Substitutions in a nanobody directed at the PAZ domain of rice argonaute 16

Target, the PAZ domain of argonaute 16 from Oryza sativa subsp. japonica: PVFDFLLTNQNVRDIRDIDWPRAKKMLKNLRVKAIHNNMEFKIIGLSDEPCSRQTFPMKVRNGSSEGETVEITVQEYFKSKQVDLTMPYLPCLDVGKPKRPNYVPIELCHMVS

Starting nanobody, numbered sequentially along the chain: EVQLVESGGGVVQPGGSLRLSCAASGFAFSLYQMYWYRQAAGIERELIASINRGGTTNYVDSVKGRFTISRDNSENTMYLQMNSLRAEDTGLYYCATDLREGGILAEVWGQGTLVTVSS

All structures and effects on binding were computed predictions, not measurements.

(1) The first variant introduced Arg100Phe into CDR3 of the starting template, where binder Arg100 had packed against and hydrogen-bonded to target Asn102. The predicted consequence was weaker binding. Phe100 lay against target Pro101 and Asn102, but its ring could not form the hydrogen bond, which may have mattered in this background. The template was kept.

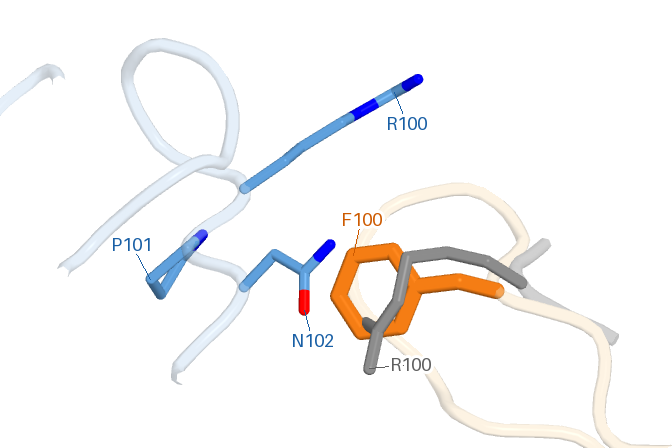
Arg100Phe, with the old side chain in gray, the new one in orange, and target Arg100, Pro101 and Asn102 in blue. Dashes in these pictures mark polar contacts in a single prediction; only those that persist from model to model count as bonds in the text.

(2) Asn52His+Arg100Tyr+Glu107Leu altered binder Asn52, which touched target Asn37, along with two CDR3 residues. Binder Arg100 contacted target Asn102, while Glu107 paired with the backbone of target Lys59 and Arg61 and formed a salt bridge with Lys81. Predicted affinity was greatly reduced. The binder could not be placed reliably, leaving the cause unresolved, and the variant was dropped.

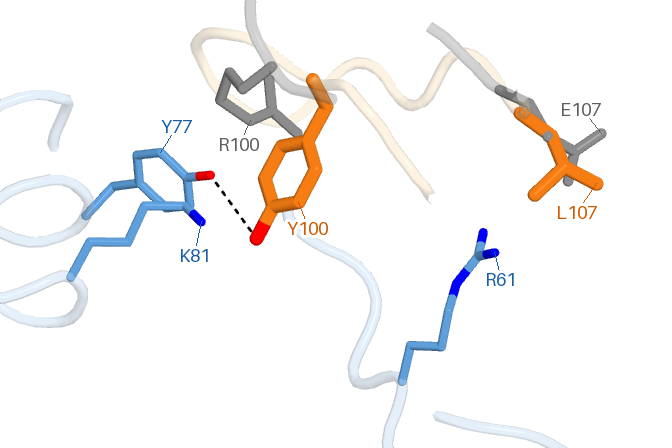
Glu107Leu and Arg100Tyr with target Arg61, Tyr77 and Lys81, the old binder superimposed on the new pose.

(3) In Arg53Val+Leu105Ser+Ala106Pro, binder Arg53 had touched target Asn38, and Ala106 had grazed target Lys59. Binder Leu105 had nestled against target Phe56, Met58 and Tyr77 and paired with the Lys59 backbone. The variant was predicted to engage the target far less tightly than the template and was discarded. No dependable binding mode emerged. Serine may have sacrificed hydrophobic packing and proline may have distorted the pairing, but no substitution was isolated.

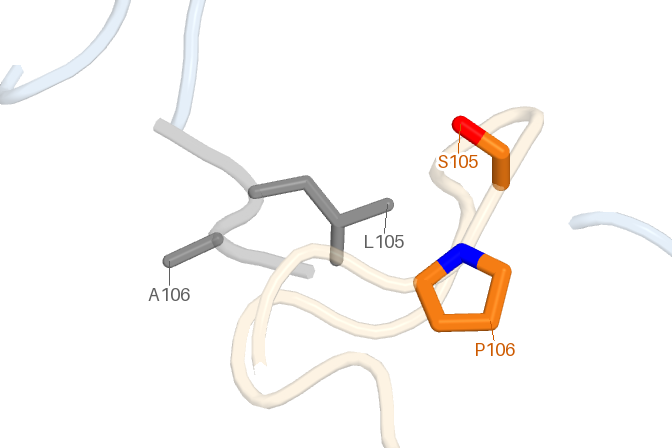
Leu105Ser and Ala106Pro, the old binder superimposed on the new pose.

(4) Leu31Thr+Arg100Phe changed binder Leu31, a CDR1 residue without consistent target contact, and binder Arg100, the partner of target Asn102. Modelled binding improved, and this variant became the template. Thr31 grazed target Met39, and Phe100 packed against target Arg100 and Asn102. Comparison with variant 1 attributed the gain to Thr31, at least alongside Phe100. So light a contact suggested an indirect effect, perhaps on loop conformation.

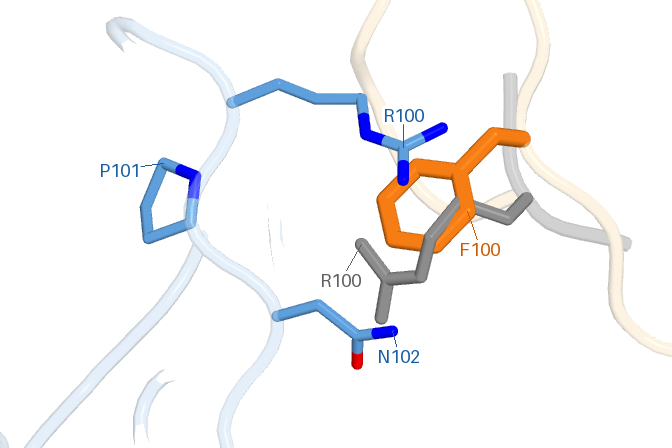
Arg100Phe with target Arg100, Pro101 and Asn102.

(5) Gln33Thr shortened a CDR1 side chain that rested on target Asn37. Carrying it, the binder formed a predicted interaction that roughly matched that of the template, which was retained. Thr33 only brushed target His36 and Asn37, while binder Asn52 gained a hydrogen bond to the His36 backbone, possibly offsetting the lost packing.

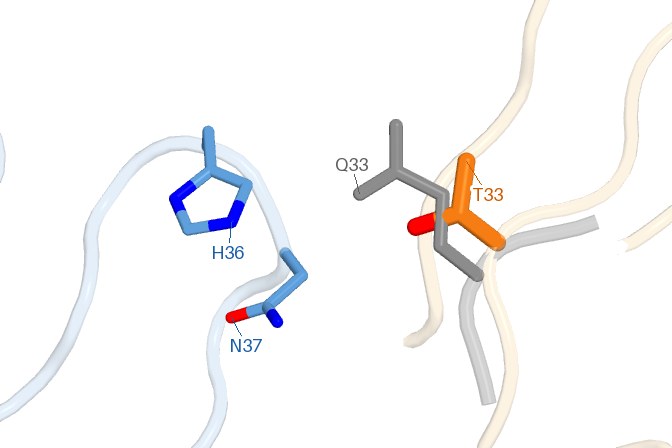
Gln33Thr with target His36 and Asn37.

(6) Gln33Thr+Asn58Thr+Gly102Lys combined the same change beside target Asn37 with substitutions at two binder positions lacking persistent contacts. Relative to the template, it raised predicted affinity slightly, and all three were carried forward. Thr33 grazed target Asn37, and binder Asn52 again bonded to the target His36 backbone. Since Gln33Thr alone was neutral, the gain probably involved Thr58, Lys102 or both, although neither steadily touched the target.

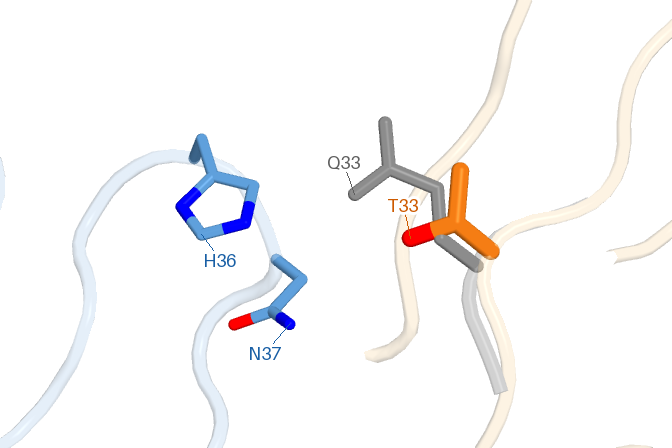
Gln33Thr beside target His36 and Asn37.

(7) Glu107Ile replaced a CDR3 residue that packed against target Met58 and Val60 and hydrogen-bonded to the backbone of Lys59 and Arg61. In the prediction, binding held about level, and the template stayed. Ile107 kept the Met58 contact and paired with both Lys59 and Arg61 through its main chain. Such bonds need no particular side chain, which may explain why the charge was dispensable.

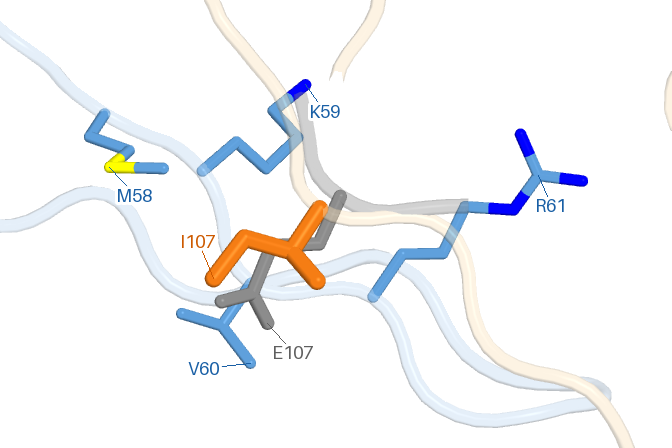
Glu107Ile with target Met58, Lys59, Val60 and Arg61.

(8) Arg53Trp+Gly54Gln+Ile104Phe changed two binder loops. In CDR2, Arg53 had lain across target Asn37, Asn38 and Met39, with Gly54 just reaching Asn38; in CDR3, Ile104 had touched target Pro57 and Met58. Computed affinity was sharply reduced, and the variant was set aside. Its placement was too uncertain to assign contacts. The added bulk may have been hard to accommodate, though no single position could be blamed.

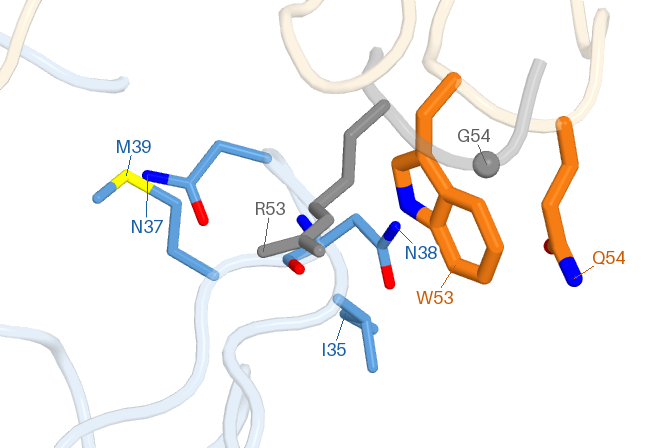
Arg53Trp and Gly54Gln with target Ile35, Asn37, Asn38 and Met39.

(9) Thr58Asn+Phe100Tyr+Lys102Gly reverted two noncontacting binder residues and added a hydroxyl to the ring resting on target Arg100 and Asn102. This binder was expected to engage the target less tightly than the template and was not kept. Tyr100 preserved that packing and gained a hydrogen bond to the target Pro101 backbone, but binder Leu105 lost contact with target Met58, and Ala106 with target Lys59. The reversions may have contributed, although their effect was inseparable from that of the tyrosine.

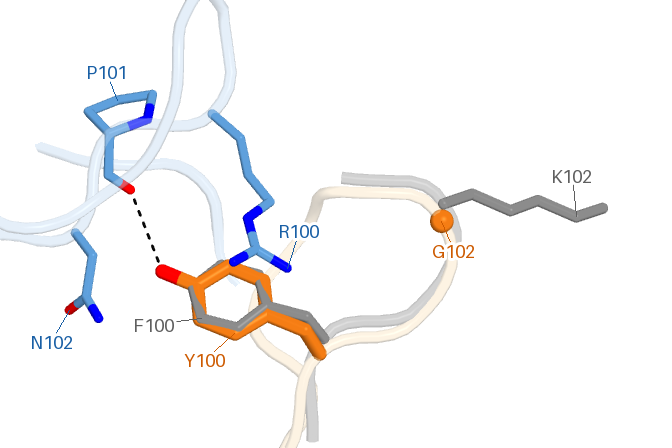
Phe100Tyr and Lys102Gly with target Arg100, Pro101 and Asn102.

(10) Thr56Ser removed a methyl group from a CDR2 residue with no lasting target contact. Predicted binding deteriorated, so threonine stayed. Ser56 likewise made no steady contact, and none was lost elsewhere, so the contacts did not explain the decline.

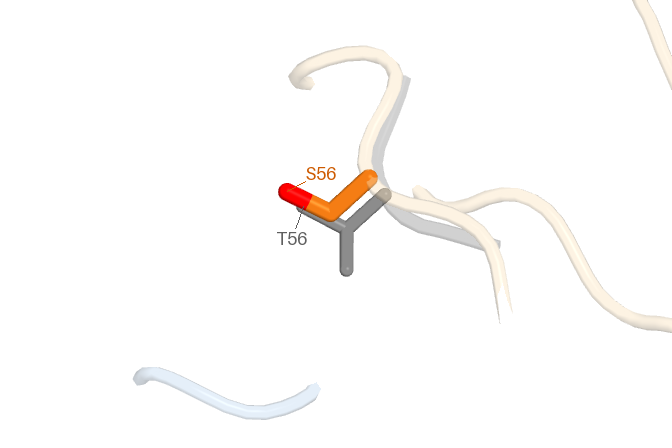
Thr56Ser, with no target residue near enough to draw.

(11) Phe100Gln+Ala106Ile exchanged the binder ring lying on target Arg100 and Asn102 and enlarged the alanine against target Lys59. The modelled interaction approximately matched that of the template, which remained in place. Gln100 only brushed target Pro101, whereas Ile106 reached both target Lys59 and Arg61, and binder Leu105 gained a backbone bond to target Pro57. Gains along this strand may have balanced the packing lost at binder positions 100 and 53.

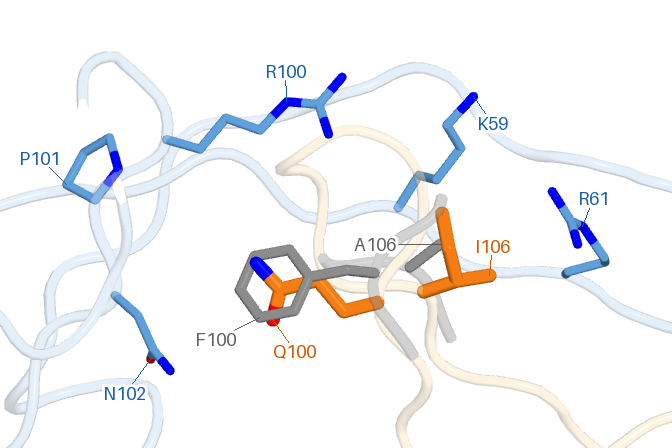
Ala106Ile and Phe100Gln with target Lys59, Arg61, Arg100, Pro101 and Asn102.

(12) Asp98Ile replaced a CDR3 carboxylate that hydrogen-bonded to target Tyr77 and formed a salt bridge with target Lys81. Against the template, it lowered predicted affinity severely and was rejected. No reliable pose was obtained. Isoleucine can make neither polar interaction, so this single substitution suggested that Asp98 anchored the binder to the target helix.

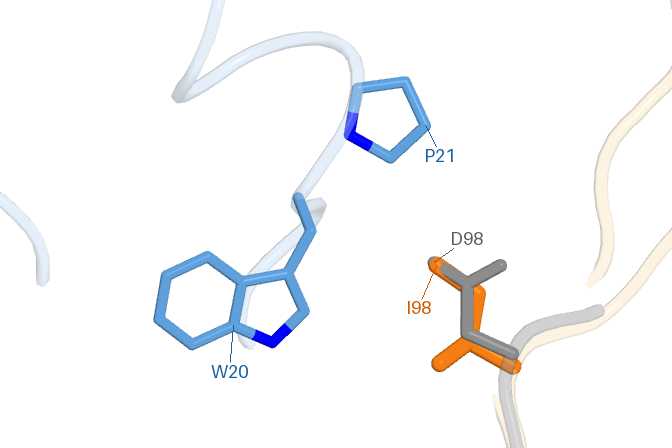
Asp98Ile with target Trp20 and Pro21, the old binder superimposed on the new pose.

(13) Thr31Leu+Thr58Asn restored two starting residues; binder Thr31 had grazed target Met39, and Thr58 had no regular partner. Binding was predicted to worsen, and both threonines were retained. Leu31 also grazed Met39 and Asn58 made no steady contact, while binder Phe100 lost its packing against target Asn102. The result fitted the indirect effects suggested by variants 4 and 6, without separating the two positions.

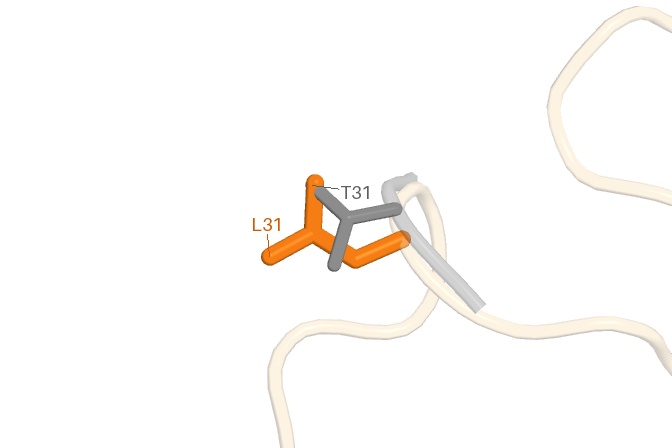
Thr31Leu, with no target residue near enough to draw.

(14) Arg53Tyr placed an aromatic ring where the binder's arginine had spanned target Asn37, Asn38 and Met39. Predicted affinity was reduced, and arginine was kept. Tyr53 touched both asparagines and hydrogen-bonded to Asn38 but missed Met39, and binder Asn52 lost its contacts with target His36 and Asn37. A flexible, charged side chain may suit this largely polar patch better than a rigid ring.

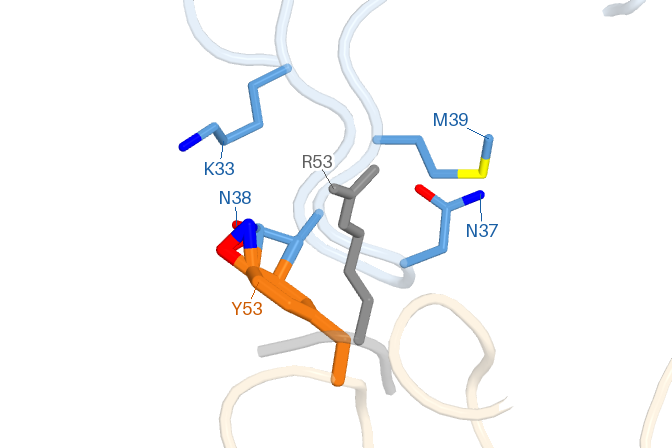
Arg53Tyr with target Lys33, Asn37, Asn38 and Met39.

(15) Phe29Ile changed a CDR1 residue that made no sustained target contact. The variant was predicted to engage the target more tightly than the template and replaced it. Ile29 also stayed out of the interface, but target Arg61 gained a salt bridge with binder Glu101 and a hydrogen bond to the backbone of binder Val2, while binder Asp98 packed against target Tyr77. Position 29 usually faces inward in nanobodies, so the smaller side chain may have repositioned nearby segments.

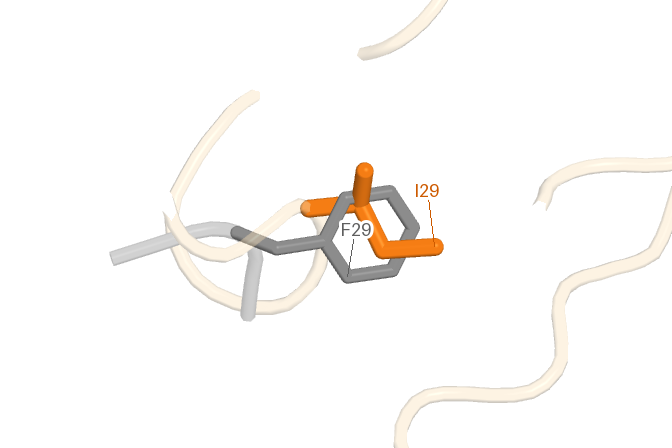
Phe29Ile, with no target residue near enough to draw.

The best design was variant 15, carrying Phe29Ile+Leu31Thr+Gln33Thr+Asn58Thr+Arg100Phe+Gly102Lys. Its predicted binding was far better than that of the starting nanobody, and its interface was modelled with moderate confidence.

Final sequence: EVQLVESGGGVVQPGGSLRLSCAASGFAISTYTMYWYRQAAGIERELIASINRGGTTTYVDSVKGRFTISRDNSENTMYLQMNSLRAEDTGLYYCATDLFEKGILAEVWGQGTLVTVSS

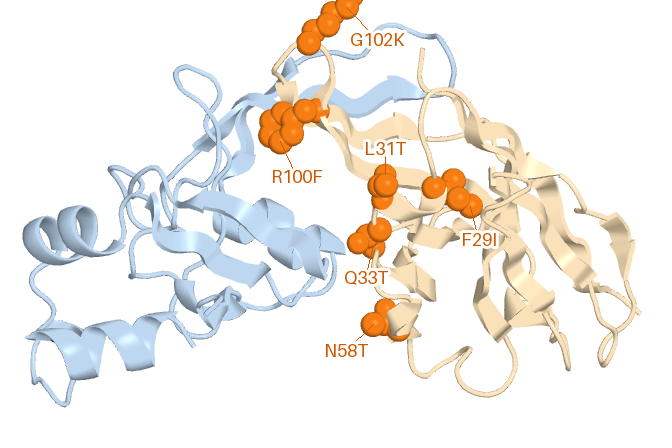
The final complex, with the target in pale blue, the binder in pale orange and side chains that differ from the start as orange spheres.

Overall, the predictions favored a binder that paired its CDR3 backbone with the target strand at Lys59 and Arg61 while holding the helix at Tyr77 and Lys81. The clearest side-chain preference was for acidic Asp98 facing that helix, where binder Tyr35, Tyr37 and Leu47 also met target Lys81. Hydrophobic Leu105 rested on target Phe56 and Tyr77, and acidic Glu101 paired with target Arg61, although neither binder residue was tested alone. Binder position 107 accepted glutamate or isoleucine with backbone pairing intact, and the preference at 100 depended on accompanying substitutions.

Outside the main contacts, the predictions favored the smaller, branched Ile29 and Thr31 in CDR1, retention of binder Thr56 and, less certainly, Thr58 with Lys102. They disfavored a hydrophobic replacement for Asp98, an aromatic ring in place of Arg53, and combinations that added bulk at binder positions 53, 54 and 104 or put serine and proline into the pairing segment of CDR3.